The binder covers a helical face of its target, a DUF2383 domain-containing protein from Alphaproteobacteria. One helix presents a mostly polar stretch rich in histidine and arginine, and the other a largely hydrophobic ridge. Every structure and outcome here reflects how a prediction model sees the interface, and none comes from an experiment.

Target sequence: MDKAMALAHLALAERHIARGYEHLASQTRIVANLENAGHDTAMAQSLLETFRDIQRIHLADRDRIKRELAAFPGHS

Starting minibinder, 88 residues: MKFTLGDYEIENLTEFRDEDNDVILGVGTAKRKDGTKLDRYGLFYNKEEKEIELDILQRFEDGSKKAYIVDIPNYTPEEVLELAKKSQ

Folding the sequences together gives this model.
């Protein structure tokens, strides 16, 4: 992978992180609303866990790409 | 309980709405038109871009995972809900 391609992948990983936090915020609000209304939350919490797993993967992808970028010649 | 959204076949959509936003969230599975099975997805509406976002978690038999977001333009939350209703 060349440096330009790695930089493009980093930008995509950071977009995924930003969108993932919005999805977490929305789903967290849905769980809270169901709890406040006295409704069952099991399915909403299962989806929240799915979004948390997805977010962990996005963060790991960014960290991996940052390590790859640090290995290119001329990096300071 | 199956309908088509872009290049994806959506199964078992569970609808959740954020009362303050036009967000559709779903839990289930999807397939690409080529038959590739995708495990655990979420469905979200991006109001700024006016497109559907499919949050995909793909699990493989070796235990590895991939995550990515697929943008599907030119759908509204109402249109997706209508497709889901017709599939029942």
């Amino acid at each position: 992978m060349d440096k330009a391609m790695a930089l493009a992948h980093l930008a995509l990983a950071e977009r995924h992180i930003a969108r993932g936090y919005e999805h977490l915020a929305s789903q967290t609000r849905i769980v809270a609303n169901l709890e406040n209304a006295g409704h069952d939350t099991a399915m909403a919490q299962s989806l929240l866990e799915t979004f948390r797993d997805i977010q962990r993967i996005h963060l790991a992808d960014r960290d991996r790409i940052k390590r790859e970028l640090a290995a290119f010649p001329g990096h300071s | 309980m199956k309908f088509t959204l872009g290049d994806y076949e959506i199964e078992n959509l569970t609808e959740f709405r954020d009362e303050d936003n036009d967000v559709i969230l779903g839990v289930g599975t999807a397939k690409r038109k080529d038959g590739t099975k995708l495990d655990r997805y979420g469905l979200f509406y991006n109001k700024e871009e006016k497109e559907i976002e499919l949050d995909i978690l793909q699990r493989f038999e070796d235990g590895s995972k991939k995550a990515y977001i697929v943008d599907i333009p030119n759908y509204t939350p109402e249109e997706v809900l209508e497709l889901a209703k017709k599939s029942q």

At the start, the binder's strands lie across target His23 and Ile54, while a loop reaches target Arg29, Ile30 and Met43. Each new design is compared with the working design, the best so far.

The first design carries F16R, F44Y and A67V. Binder Phe16, in the loop, nestles among target Ile30, Met43, Ala44 and Leu47. Phe44 on strand 5 rests against target His23, and Ala67 on strand 7 against target Ile54 and Ile57. The set is predicted to weaken binding greatly. No reliable placement emerges, so there are no contacts to read. A charge in the hydrophobic patch is a plausible cause, though the other mutations may contribute.

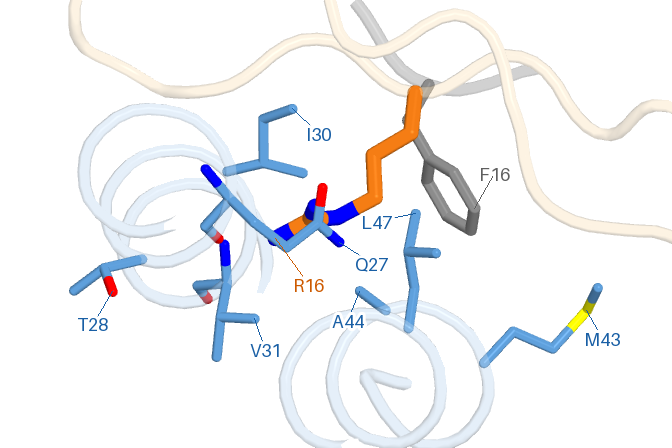
F16R, overlaid on the earlier pose near target Ile30, Met43, Ala44 and Leu47, with the old side chain gray, the new one orange and target residues blue. The close-ups each come from a single predicted structure, whose polar contacts are dashed; the description keeps to bonds found in a majority of the models.

Next come G26L, F44Q and K65N. Binder Gly26 on strand 3 grazes target Leu47, Phe44 meets target His23, and Lys65 on strand 7 lies along target Ile57. Binding is predicted to weaken. Leu26 finds no lasting partner, Gln44 keeps the histidine, and Asn65 hardly reaches the isoleucine. Thinner packing may outweigh a new salt bridge from binder Arg59 to target Asp53.

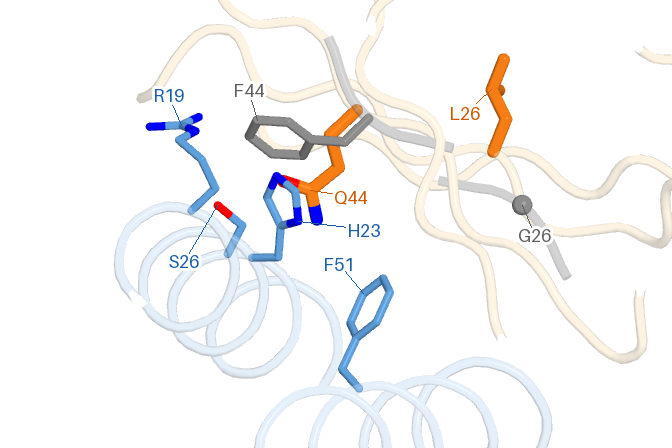
F44Q and G26L, shown with target Arg19, His23, Ser26 and Phe51.

F16M, R40N and Y41T change binder Phe16 in the hydrophobic patch, loop residue Arg40 against target Thr50, and Tyr41 on strand 5, which brushes target Leu47. This combination is predicted to strengthen binding and becomes the working design. Met16 keeps the ring's partners, Asn40 stays on the threonine, and Thr41 has no stable contact. Flexible methionine may fit the patch more easily, but no mutation can be credited alone.

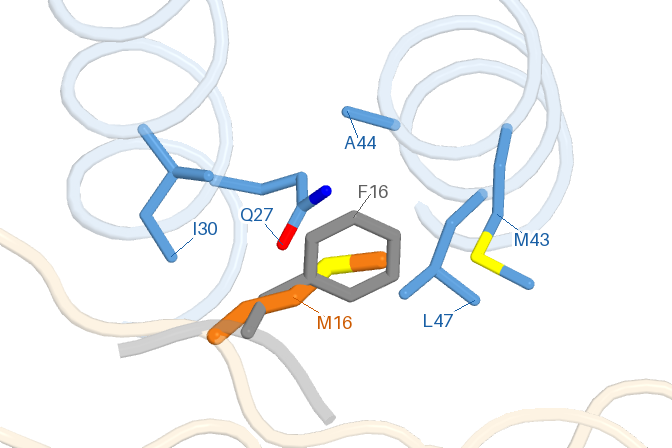
F16M among target Ile30, Met43, Ala44 and Leu47.

Another design combines E19D, E53W and I69Y. Binder Glu19, in a loop, skims target Arg29 and Asn33. Glu53 on strand 6 forms salt bridges with target Arg15 and Arg19 and a hydrogen bond to target His23, while Ile69 on strand 7 covers target His16, Arg19 and His23. Predicted binding weakens sharply, and the model cannot settle on a complex. Tryptophan removes a complementary charge, and the added rings may crowd this polar area.

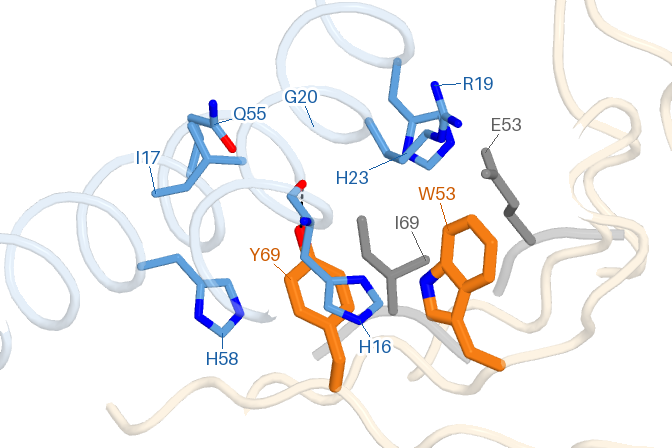
I69Y and E53W beside target His16, Arg19, His23 and His58.

D55K and I69V alter binder Asp55 on strand 6, which hydrogen bonds to target His23, and Ile69, which touches the same histidine. The pair is predicted to weaken binding. Lys55 retains the bond and reaches target Ile54, but Val69 holds only target His16. Either the lost packing or a charge reversal near the basic helix could be responsible.

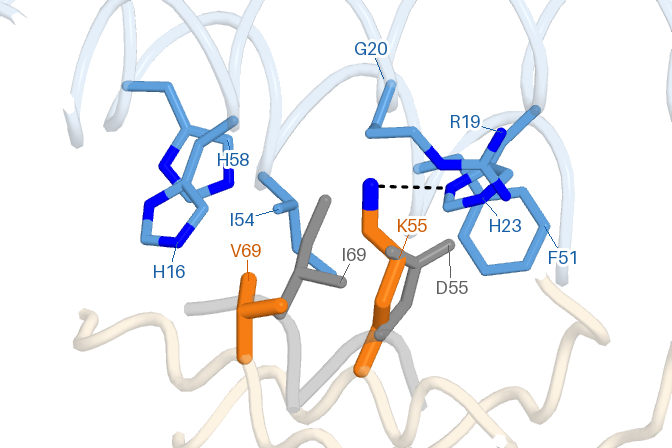
D55K and I69V with target His16, Arg19, His23 and Ile54.

F44L and L57F move an aromatic ring between strands. In the working design, Phe44 contacts target His23, Ser26 and Phe51, and Leu57 on strand 6 leans on target Ile54. The exchange is expected to weaken binding. Leu44 keeps only the histidine, while Phe57 adds target Ile57. The ring seems more useful at binder position 44, where it spans both helices.

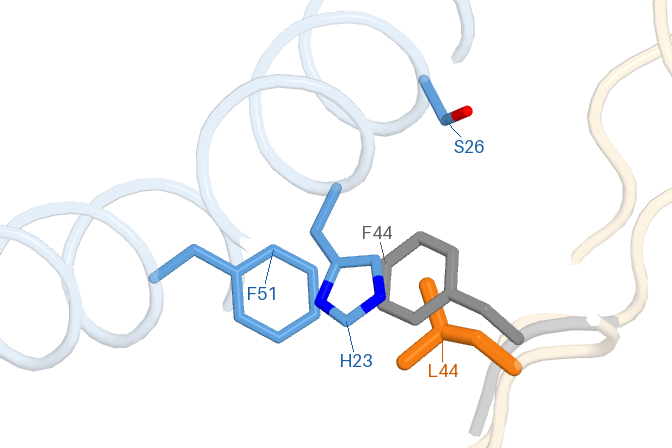
F44L next to target His23, Ser26 and Phe51.

N46S, E53T and I69Q surround target Arg19, which binder Asn46 on strand 5 grazes, Glu53 pairs with and Ile69 presses against. Binding is predicted to weaken substantially. Ser46 remains peripheral, Thr53 trades the salt bridges for a hydrogen bond to that arginine, and Gln69 loses target His23. Binder Glu49 and Glu51 now pair with the arginine, which suggests that nearby acids do not readily substitute for Glu53.

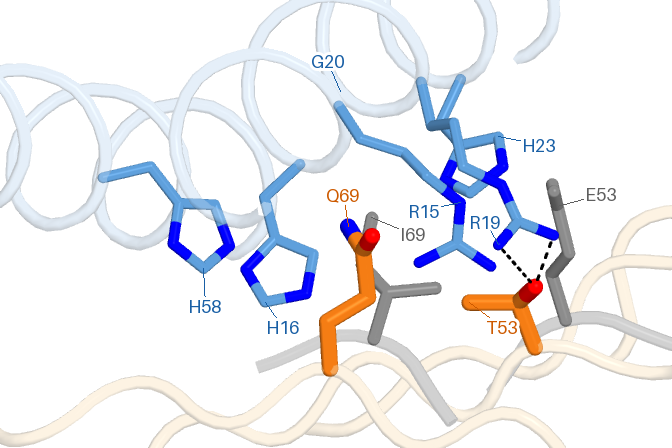
I69Q and E53T facing target Arg15, His16, Arg19 and His23.

The following design has D18Y, V27L and A67E. Binder Asp18, in the loop, hydrogen bonds to target Ser26 and pairs with target Arg29. Val27 on strand 3 currently has no regular partner, and Ala67 sits on target Ile54 and Ile57. A large weakening of binding is predicted, with no dependable pose. Losing a salt bridge and pushing a carboxylate against isoleucines are both likely costs.

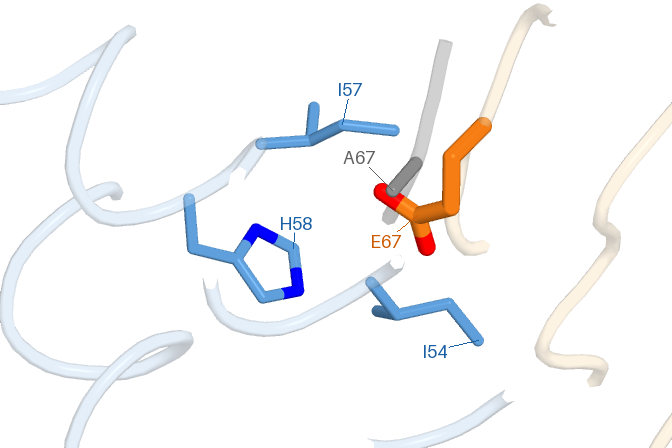
A67E near target Ile54, Ile57 and His58.

D20E, G42N and Y68S come together. Binder Asp20, in a loop, forms a salt bridge with target Arg29. Gly42 on strand 5 just reaches target Phe51, as Tyr68 on strand 7 does target His16 and His58. The mutations are predicted to weaken binding. Glu20 keeps the bridge, Ser68 stays marginal and Asn42 presses on the phenylalanine. However, binder Asn40, Phe44 and Glu53 each lose some packing, perhaps because a side chain at position 42 props the sheet away.

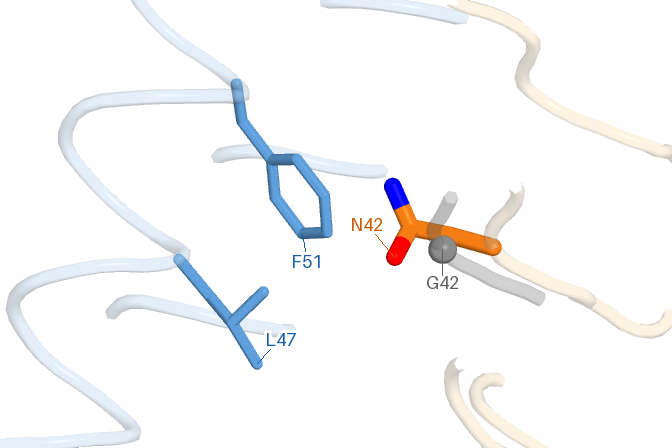
G42N alongside target Leu47 and Phe51.

In N46S, D55I and A67V, the outgoing binder residues are Asn46 at the fringe of target Arg19, Asp55 bonded to target His23, and Ala67 on target Ile54 and Ile57. Modelled binding weakens greatly. Ser46 and Val67 keep the same partners, while Ile55 gains target Ile54 but cannot hydrogen bond to the histidine. That loss may matter, and the bulkier valine may also fit poorly.

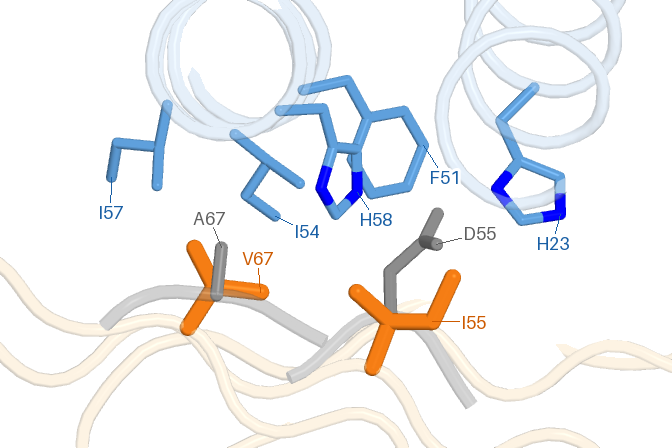
A67V and D55I with target His23, Phe51, Ile54 and Ile57.

R17I, F44D and I69Q replace binder Arg17, a loop residue skimming target Ile30 and Asn33, along with Phe44 and Ile69, both against target His23. This design is predicted to weaken binding severely. Asp44 gains a salt bridge to target Arg19 and a hydrogen bond to the histidine, yet leaves target Ser26 and Phe51. Gln69 retains only target His16, and Ile17 has no firm contact. The new polar bonds apparently cannot repay the lost packing.

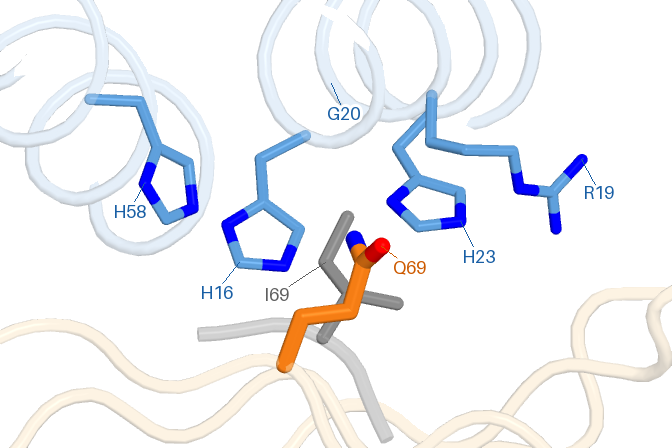
I69Q beside target His16, Arg19 and His23.

T4K, K31I and I69K follow. Binder Thr4 on strand 1 and Lys31 on strand 3 have no persistent target contact, whereas Ile69 lies over target His16, Arg19 and His23. Binding is predicted to strengthen, and all three mutations join the working design. Lys69 lies along target His16 and Arg19 and hydrogen bonds to target His58, while binder Asn40 gains hydrogen bonds to target Ser46 and Thr50. Lysine's long stem and polar tip probably suit this site, although Lys4 and Ile31, still off the interface, could act indirectly.

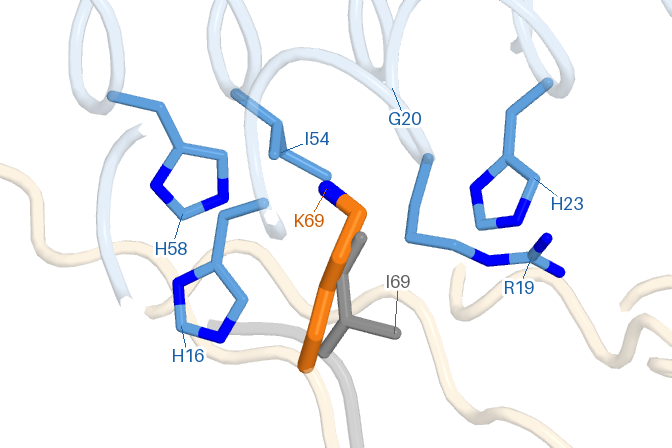
I69K among target His16, Arg19, His23 and His58.

L13F and V23S change binder loop residues Leu13 and Val23, neither in steady touch with the target. The pair is predicted to strengthen binding and is carried forward. The new residues do not engage the target either. Binder Asp18 and Asp20 gain packing against target Ile30 and Arg29 respectively, and Glu53 loses some against target Arg19. The loop may settle differently, but the contacts offer no direct explanation.

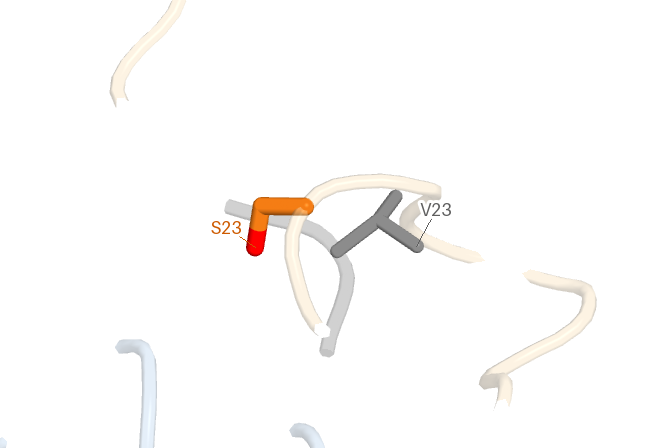
V23S, with no target residue near enough to draw.

N40I, F44Q and I56Y are applied next. Binder Asn40 hydrogen bonds to target Thr50 and Ser46, including the serine's backbone. Phe44 rests on target His23 and Phe51, and Ile56 on strand 6 brushes target Ile54. The prediction is that binding weakens drastically, and no trustworthy arrangement is found. Isoleucine cannot reproduce the asparagine's bonds, a likely cost alongside the missing ring at position 44.

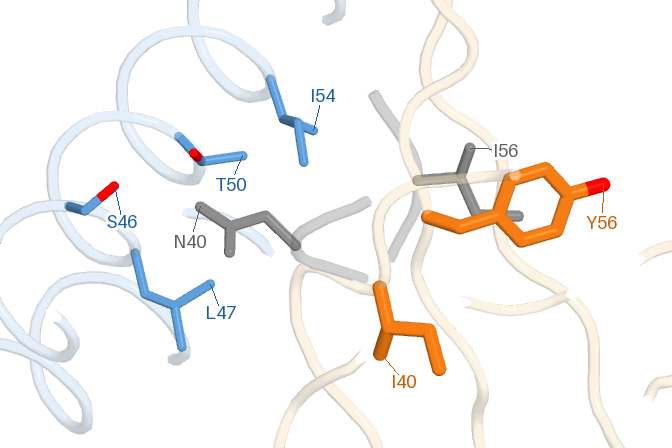
N40I and I56Y with target Ser46, Leu47, Thr50 and Ile54.

D20G, E53A and K66R affect binder Asp20, paired with target Arg29, Glu53, bonded to target Arg19 and His23, and Lys66 on strand 7, just within reach of target Ile57. Together they are predicted to weaken binding. Gly20 loses its partner, while Ala53 and Arg66 make only glancing contact. Binder Asp71 picks up target Arg19, which may partly offset the removed acids.

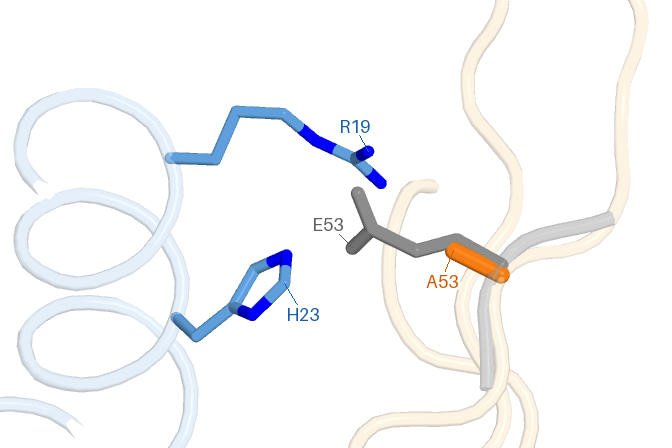
E53A opposite target Arg19 and His23.

With R17L, N46E and E53A, the changes fall on binder Arg17, which grazes target Ile30, Asn46, now resting on target Arg19, and Glu53, bonded to that arginine and target His23. Binding is predicted to weaken greatly. Leu17 stays marginal and Ala53 has no stable partner, though binder Glu46 and Glu49 form salt bridges with the arginine. Binder Asp55 and Lys69 lose packing, and the lysine's charge sits close to the arginine's. The placement of an acid seems to count for more than its mere presence.

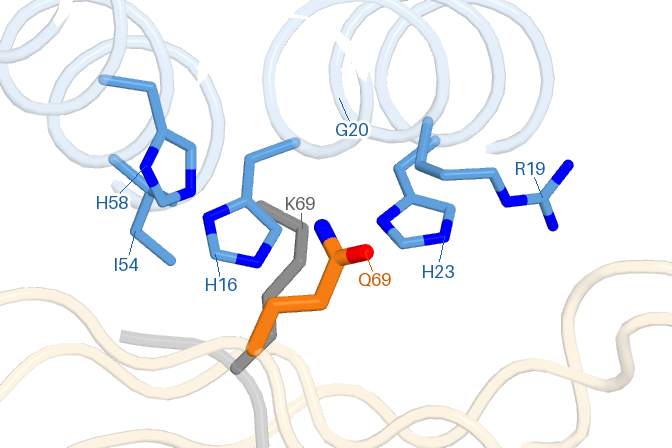
N46E and E53A near target Arg19 and His23.

Between the two E53A designs, and so preceding the one just described, comes V27I, N40A and K69Q, made from the same working design. Binder Val27 touches target Met43 and Leu47, Asn40 bonds to target Ser46 and Thr50, and Lys69 to target His58. Predicted binding weakens steeply. Ile27 keeps only the leucine, Ala40 scarcely meets the threonine, and Gln69 packs without the His58 bond. The missing hydrogen bonds are a likely cause.

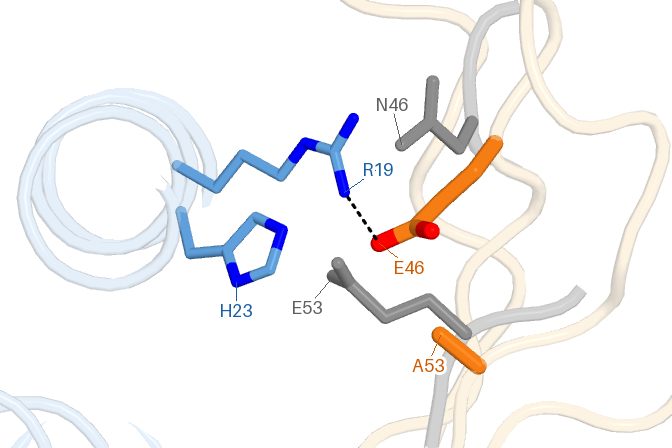
N46E and E53A with target Arg19 and His23.

The best design overall carries T4K, L13F, F16M, V23S, K31I, R40N, Y41T and I69K, and is predicted to bind far more strongly than the start.

Its sequence: MKFKLGDYEIENFTEMRDEDNDSILGVGTAIRKDGTKLDNTGLFYNKEEKEIELDILQRFEDGSKKAYKVDIPNYTPEEVLELAKKSQ

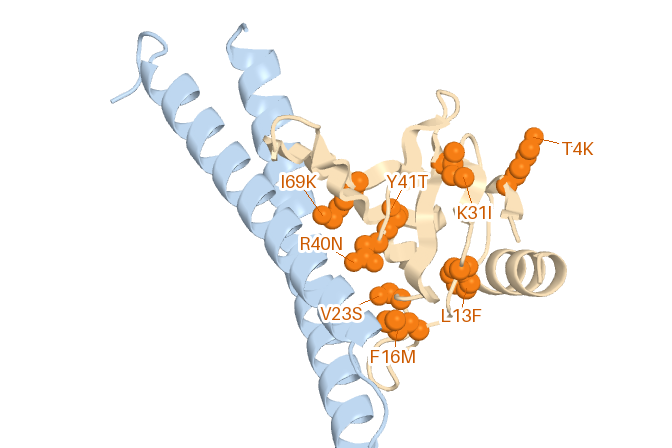
The final complex, with the target pale blue, the binder pale orange and side chains that differ from the start as orange spheres.

The predictions favor a binder that matches each part of this surface, though grouped mutations leave individual roles inferred. The hydrophobic regions suit a nonpolar residue such as methionine at binder position 16, phenylalanine at 44, leucine at 57 and a small alanine at 67. The basic helix suits acids, at binder positions 18 and 20 for target Arg29 and at 53 and 55 around target Arg19 and His23. Binder Asn40 supplies hydrogen bonds to target Ser46 and Thr50, and Lys69 reaches target His58.

The predictions disfavor charges at binder positions 16 and 67, added bulk at 42, and removal of the ring at 44, the amide at 40 or the acids at 53 and 55. New salt bridges elsewhere do not appear to make up for disturbing these contacts.